# Side-chain substitutions in a minibinder against ribonuclease VapC

The target was ribonuclease VapC from the Terrabacteria group.

Target sequence: MTSADSDPCLLDTSAAIAFVVGDHEHHSRTVEALRDRERGLSGHAAFETFSVLTRLPTPARLTPKTAARILATNFPHTRFLTAEGAAALLGSMAARGLAGGAVYNALVGAVALEHQLPLVTRDLRALGTYRRLGVSVELLS

Starting minibinder sequence: MKNERKLSEEEEKEYKRLFSEFLDVQIGLKGDPELLEEIMEDYEKVIEEGDIDDLMKFFREQIEKYKKR

Co-folded model of the target and the binder:
Amino acid sequence: MTSADSDPCLLDTSAAIAFVVGDHEHHSRTVEALRDRERGLSGHAAFETFSVLTRLPTPARLTPKTAARILATNFPHTRFLTAEGAAALLGSMAARGLAGGAVYNALVGAVALEHQLPLVTRDLRALGTYRRLGVSVELLS
Amino acid sequence: MKNERKLSEEEEKEYKRLFSEFLDVQIGLKGDPELLEEIMEDYEKVIEEGDIDDLMKFFREQIEKYKKR
Repeated sequence: MTSADSDPCLLDTSAAIAFVVGDHEHHSRTVEALRDRERGLSGHAAFETFSVLTRLPTPARLTPKTAARILATNFPHTRFLTAEGAAALLGSMAARGLAGGAVYNALVGAVALEHQLPLVTRDLRALGTYRRLGVSVELLS
Repeated sequence: MKNERKLSEEEEKEYKRLFSEFLDVQIGLKGDPELLEEIMEDYEKVIEEGDIDDLMKFFREQIEKYKKR
């Protein structure tokens, strides 16, 4: 049982964007849910979040330098697959029936699984992939 | 953008919804990078040349076309 003040978690892109972007419909709810937690981005989601932040509509659009600072400040516990974990995931794709865009959801979910952390998401489309991998998912609506 | 008119509270709520749903489309198309880049090129043109009403219309169109893929 972790305390309510510091329960560690990883976020996918959907949750991360809601957390950092004030114009997001669910920003206030997401901040309320996650402000007191130890937060990190889950692998590939770190790069996807960076890309999205640098392409937001003006005036919300961030420079690459600002996007990097925002990610480092808000998600200091960002995690990645080990080389061994990445190779194992790649080798298992066919057996798992993973193809197309679901591969990127698997990359994100596999990080959370490898580090034994819950994955916070707002992405209903990704839930199937995360749950197929056995990820402990926290869905924010 | 060319026109920075102030949105009413009701319009701002709708903008936030469309913005959020377009981000969902953007995230959902990561597996089709050529299509995504075509959409983002059109998006950048709207940002550069259009106003907020054009941007909201663009969001509605993309959401309608791609949200259910």

Every structure and every effect on binding described here was predicted by computation, not measured.

## Contacts around the target's R55 and P57

The first candidate combined V25T, I47M and F59M, and its predicted affinity was far lower than that of the template, the best design so far and here the starting sequence. In the template, the binder's I47 in helix 2 rested against the target's P57. The binder's F59 in helix 3 grazed the same proline, and its V25 in helix 1 grazed the target's R125. The candidate could not be placed reliably on the target, and the loss could not be assigned to any one substitution.

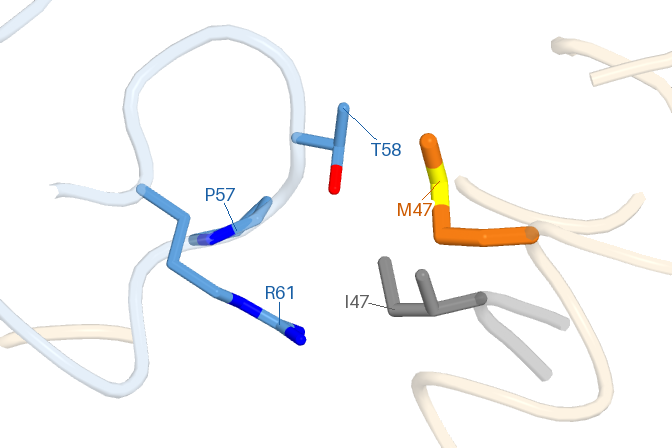
I47M beside the target's P57, T58 and R61, with the old side chain in gray, the new one in orange and target residues in blue. In every panel, a dashed line is a polar contact in that particular model; the text goes by what most predictions agree on, which may be fewer bonds.

With E37Q and M40N together, computed binding went down sharply. Both helix 2 residues had engaged the target's R55, E37 through a salt bridge and M40 through packing. The two amides removed a negative charge and a long nonpolar side chain from around this arginine, which may explain why no dependable binding mode emerged.

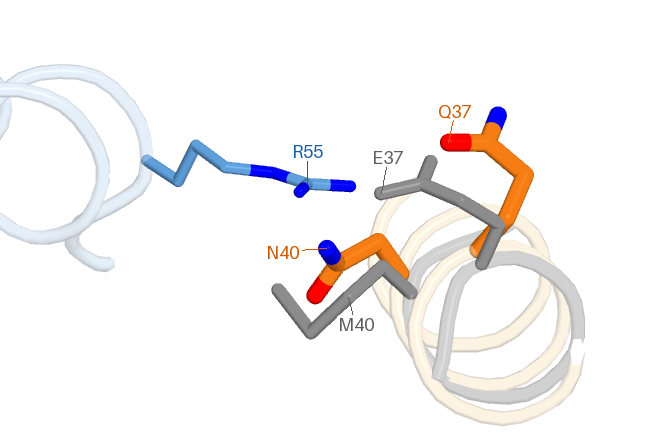
M40N and E37Q near the target's R55, with the candidate superimposed on the template's pose.

Y43Q came out ahead in the prediction and was carried into the template. The helix 2 tyrosine had formed a hydrogen bond to the backbone of the target's R55 and lain against P57. Glutamine kept the hydrogen bond and gave up the proline contact, while the binder's L23 gained a contact with the target's L56. The ring thus appeared dispensable, and a slimmer side chain may have let the neighboring surfaces settle closer.

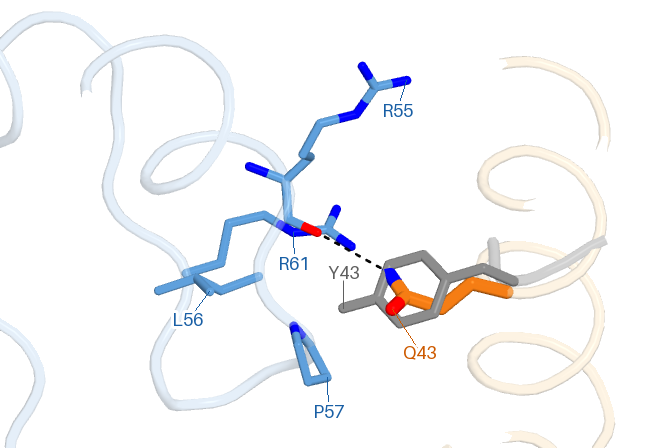
Y43Q with the target's R55, L56, P57 and R61.

## Helix 1 and the target's N-terminal region

The pair F19R and I27Y was predicted to weaken binding greatly. The binder's F19 had covered a patch formed by the target's V21, D23, H24, L56 and P57, and its I27 had sat against T13 and S14. No trustworthy complex was obtained. Either a charge in the partly nonpolar patch or a bulky ring in place of isoleucine could have been responsible.

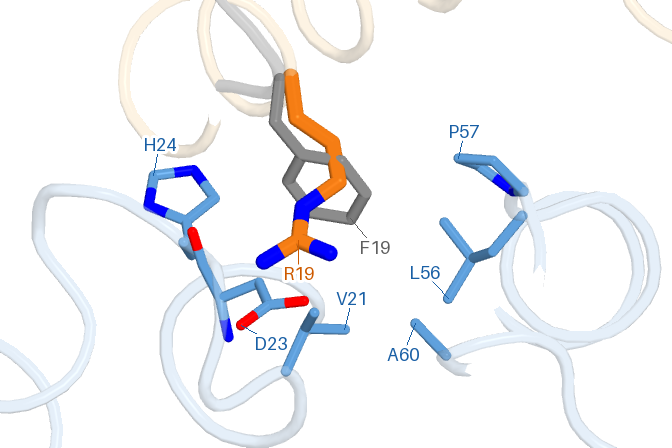
F19R among the target's V21, D23, H24, L56 and P57, with the candidate superimposed on the template's pose.

K16R with G28D fell far behind in the prediction. Where the binder's lysine had simply leaned on the target's D23, arginine added a salt bridge to it and a hydrogen bond to the backbone of G22. The new aspartate formed a salt bridge with the target's R125, which glycine had only skimmed. The binder's L55 lost its contact with the target's P57, but the contacts as a whole did not explain so large a decline. Added salt bridges were evidently no guarantee of improvement.

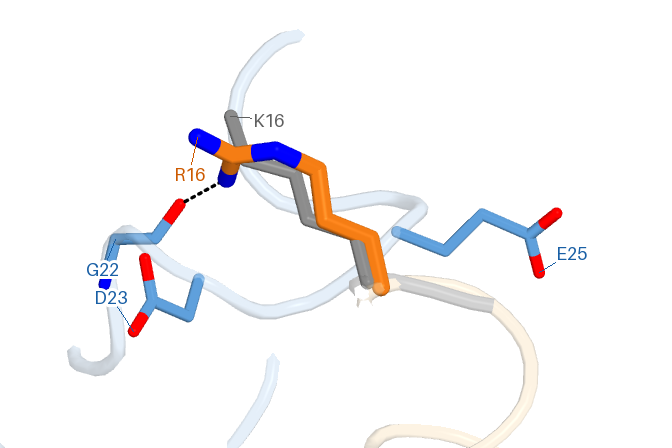
K16R with the target's G22, D23 and E25.

For I27R alone, predicted affinity was lower. Arginine retained the isoleucine's contacts with the target's T13 and S14 and reached D123 to form a salt bridge, but the binder's L23 parted from the target's L56. The ion pair may not have repaid the cost of confining a long, charged side chain where a compact hydrophobic one had fitted.

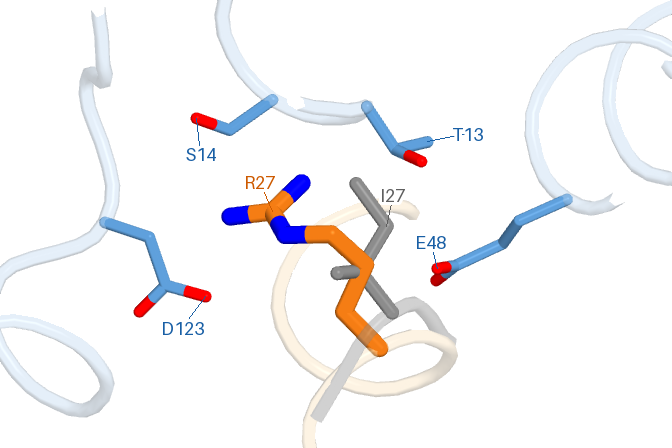
I27R with the target's T13, S14, E48 and D123.

## Helix 2 along the target's R55

E37A sent computed binding steeply down. Alanine could not replace the salt bridge to the target's R55 and made no lasting contact of its own. The binder's Q26 picked up a hydrogen bond to that arginine, apparently a poor replacement for the negative charge. As a single substitution, this was direct evidence for the value of E37 in the model.

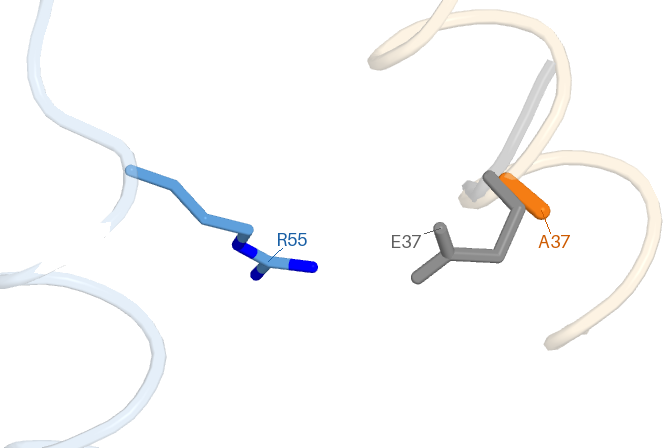
E37A beside the target's R55.

Predicted affinity was also much lower with M40Q. Methionine had lain along the target's R55, whereas the glutamine candidate had no well-defined position on the target. The two side chains are similar in length, so the likelier cause was polarity: an amide is less suited than a thioether to covering the hydrocarbon stem of an arginine.

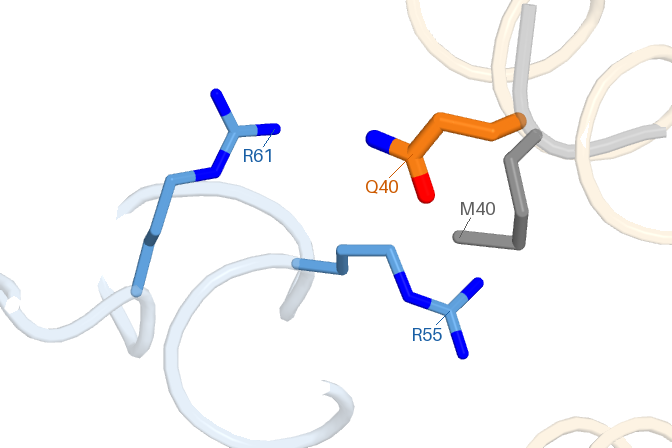
M40Q near the target's R55 and R61.

M40H was predicted to weaken binding, though less severely. Histidine kept the methionine's contact with the target's R55. Around the target's P57, the binder's Q43 and F59 gained contacts while its L55 lost one. A flat ring may have covered the arginine better than an amide could, yet less well than flexible, nonpolar methionine.

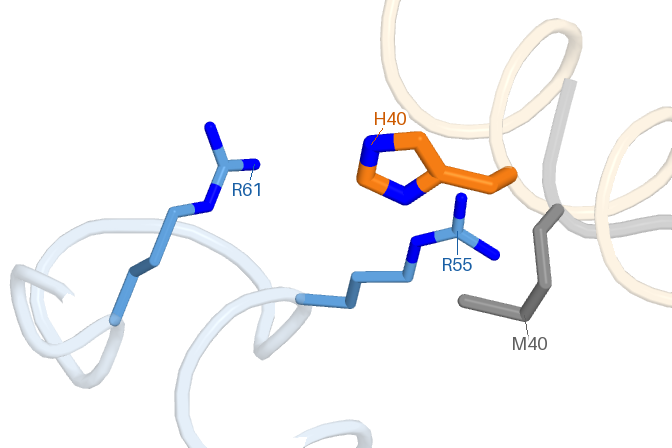
M40H near the target's R55 and R61.

A candidate carrying Q43N, Y66F and K67A came out far behind in the prediction. In the template, Q43 supplied the hydrogen bond to the backbone of the target's R55, while the binder's Y66 had no persistent contact and its K67 only brushed the target's R125. Asparagine, one methylene shorter than glutamine, might have failed to reach the backbone. This remained conjecture, since the complex was not modelled reliably and the substitutions were not separated.

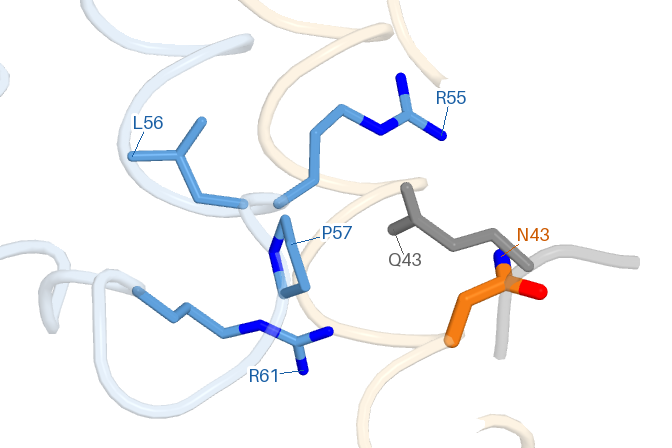
Q43N near the target's R55, L56, P57 and R61, with the candidate superimposed on the template's pose.

## The flanking loops and the binder's periphery

Computed binding dropped a long way with S20T and Q26N. Threonine preserved the serine's contact with the target's H24 and its hydrogen bond to the backbone of E25, and also nestled against E25. Asparagine lost the glutamine's faint contacts with the target's V52 and R55. Elsewhere, the binder's F59 replaced its L55 against the target's P57, and the salt bridge from E37 to the target's R55 disappeared. Given the result for E37A, that broken bridge was a plausible cause.

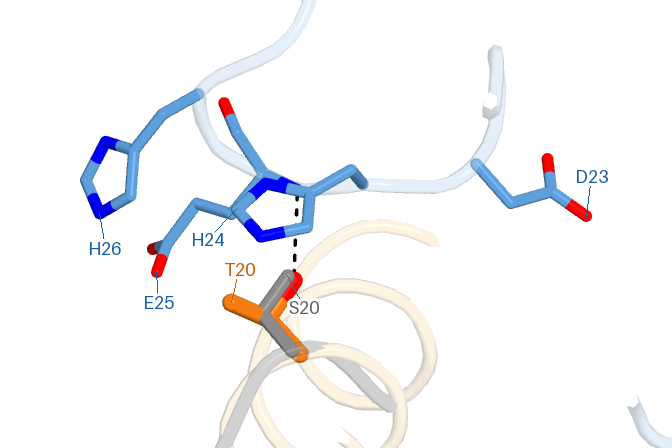
S20T with the target's D23, H24, E25 and H26.

Q62T left predicted affinity essentially unchanged, and the template was retained. Neither glutamine nor threonine at this helix 3 position made a sustained contact with the target, consistent with a site outside the interface.

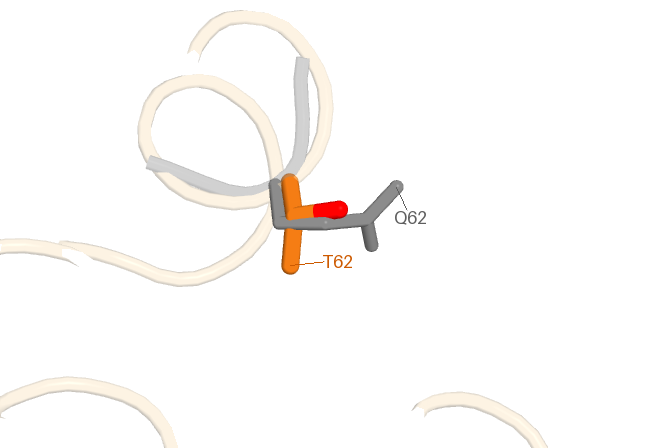
Q62T, with no target residue near enough to be drawn.

Together, F19W, E44M and I47W were predicted to weaken binding drastically. The binder's F19 and I47 had both touched the target's P57, and its E44 had formed a salt bridge with R61. The candidate found no credible docking position. Tryptophans might have crowded the proline, and methionine could not supply the lost charge, but these effects could not be told apart.

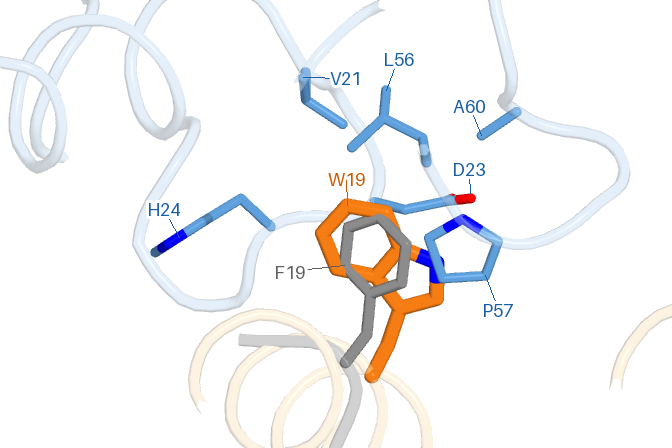
F19W among the target's V21, D23, H24, L56 and P57.

E44N with K67E gave a much lower predicted affinity. At position 44, the salt bridge to the target's R61 was reduced to a hydrogen bond. At position 67, glutamate remained as marginal to the target's R125 as lysine had been. The contacts pointed to the neutralized position 44, although reversing the charge at 67 might have contributed.

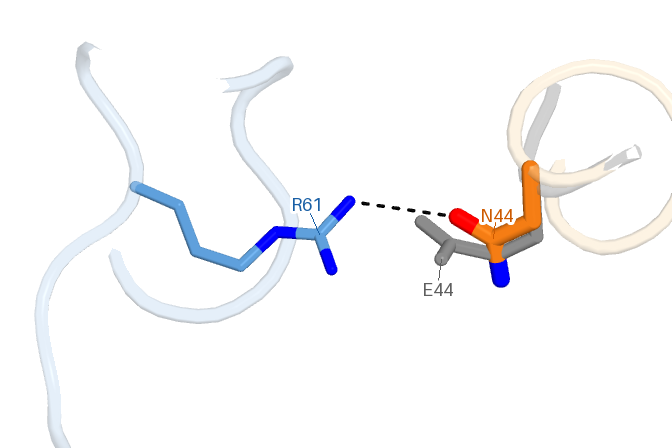
E44N beside the target's R61.

The charge reversal K16E put the design well behind in the prediction. Lysine had rested against the target's D23, and glutamate brought a second negative charge close to that aspartate. Repulsion from this acidic loop, which also contains E25, was the natural inference.

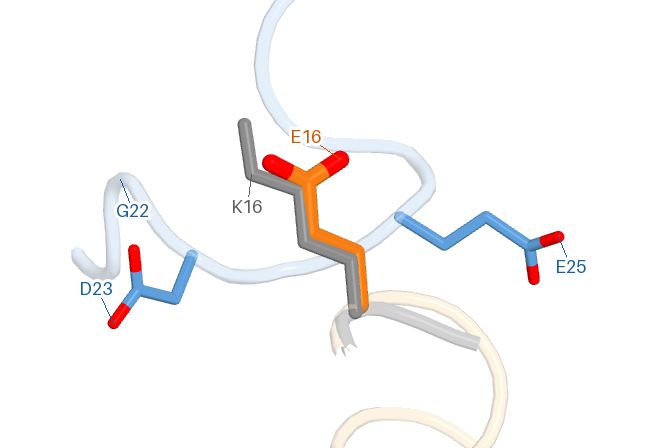
K16E with the target's G22, D23 and E25.

With E44F alone, computed binding went down heavily. Phenylalanine hardly reached the target's R61, so the salt bridge went unreplaced, and the binder's L55 lost contact with the target's P57. An aromatic ring can stack on an arginine, but this result, like the others at position 44, suggested that a carboxylate was the preferred partner.

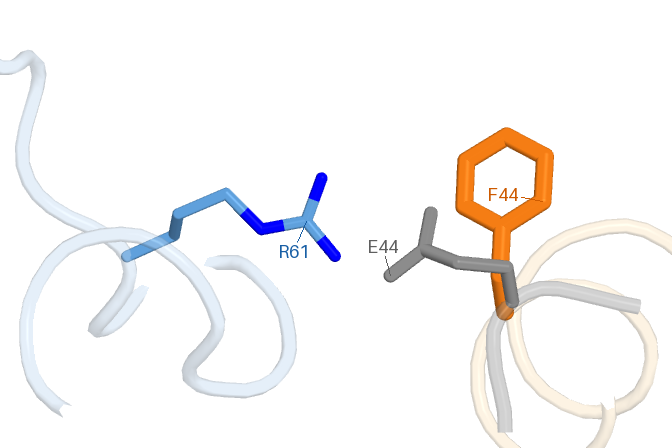
E44F beside the target's R61.

## The binding face of helix 1

F19L with K30H was predicted to strengthen binding, and both substitutions entered the template. Leucine kept the contacts with the target's D23 and P57 but relinquished V21, H24 and L56. Histidine lay against the target's E48, without the lysine's salt bridge to it, contact with Y104 or hydrogen bond to N105. Meanwhile, the binder's Q26 settled against the target's V52 and R55, and its S20 moved its hydrogen bond from the backbone of the target's E25 to the side chain. The shorter residues may have allowed helix 1 to seat better, though neither could be credited separately.

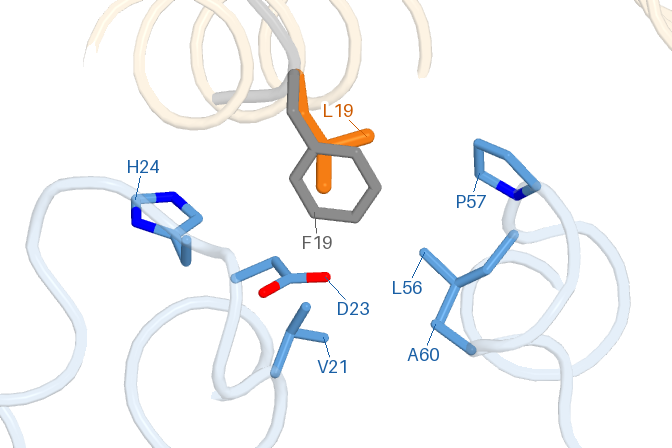
F19L among the target's V21, D23, H24, L56 and P57.

Predicted affinity was higher again with S20T, I39V and D51N, and all three were kept. Like serine, threonine touched the target's H24 and E25, but its hydrogen bond went to the E25 backbone. The binder's I27 gained a contact with the target's I17, while its Q26 drew away from the target's R55. Positions 39 and 51 had no stable target contact before or after, so any influence they had was presumably indirect. S20T had now appeared in both a losing and a winning candidate, which suggested that its effect depended on context or that the accompanying substitutions decided the outcomes.

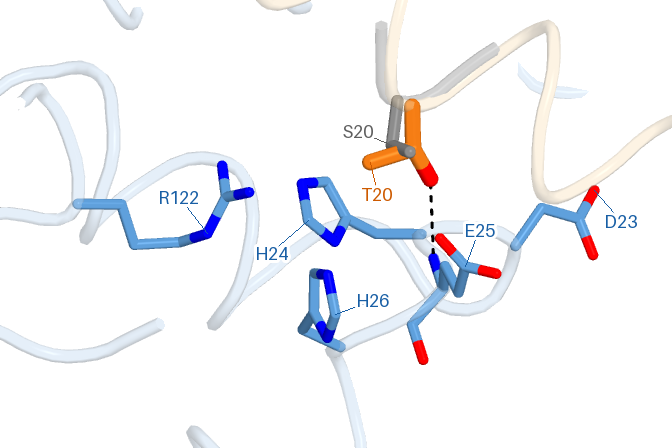
S20T with the target's D23, H24, E25, H26 and R122.

I27M with R69K came out behind in the prediction. Methionine still met the target's T13 and S14 but missed I17, and the binder's Q26 lost its contact with the target's V52. Lysine at the binder's C-terminus gave up only a glancing approach to the target's R125. A poorer fit of the unbranched methionine was the more likely explanation, although it was not tested alone.

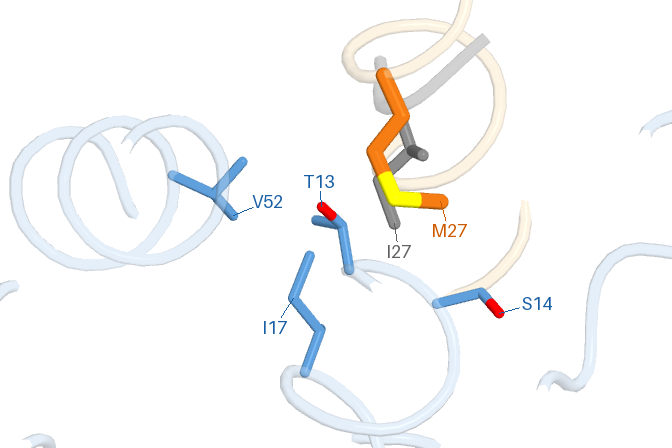
I27M with the target's T13, S14, I17 and V52.

## The interface as a whole

The best design overall carried F19L, S20T, K30H, I39V, Y43Q and D51N. Its predicted affinity was far higher than that of the starting design, and its interface was modelled with confidence.

Final minibinder sequence: MKNERKLSEEEEKEYKRLLTEFLDVQIGLHGDPELLEEVMEDQEKVIEEGNIDDLMKFFREQIEKYKKR

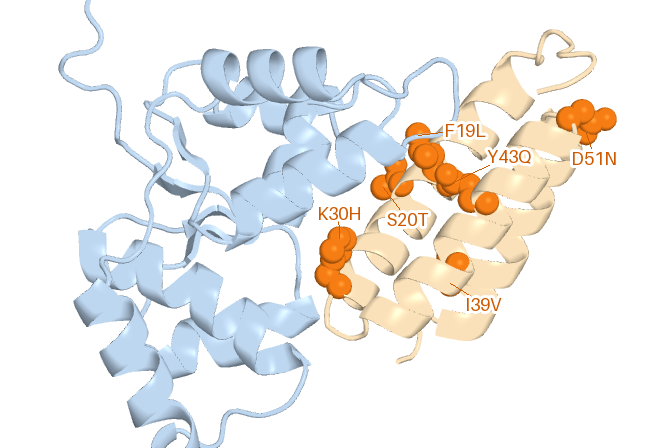
The whole final complex, with the target in pale blue, the binder in pale orange and the side chains that differ from the start as orange spheres.

The predictions favored a helix 2 that complemented the target's arginines: glutamate at binder position 37 for R55, glutamate at 44 for R61, methionine at 40 along R55, and glutamine at 43 bonded to the R55 backbone. The target's L56 and P57 were covered by the binder's aliphatic L19, L23, I47 and L55. On helix 1, the predictions favored lysine at 16 beside the target's D23 and isoleucine at 27 against T13, S14 and I17. The best design also placed T20 at the target's E25 backbone, Q26 against V52 and H30 against E48, although none of these was tested in isolation. Its R17 touched the target's E25 and its D24 paired with R122, but neither position was varied.

The predictions disfavored removing either helix 2 charge, placing a polar residue at 40, bringing an acid next to the target's D23, and introducing arginine at 27. Candidates with larger side chains at 19 or 47 also fared badly, though always alongside other substitutions. Overall, computed binding favored moderately sized side chains and the preservation of the salt bridges to R55 and R61 over added bulk or additional ion pairs.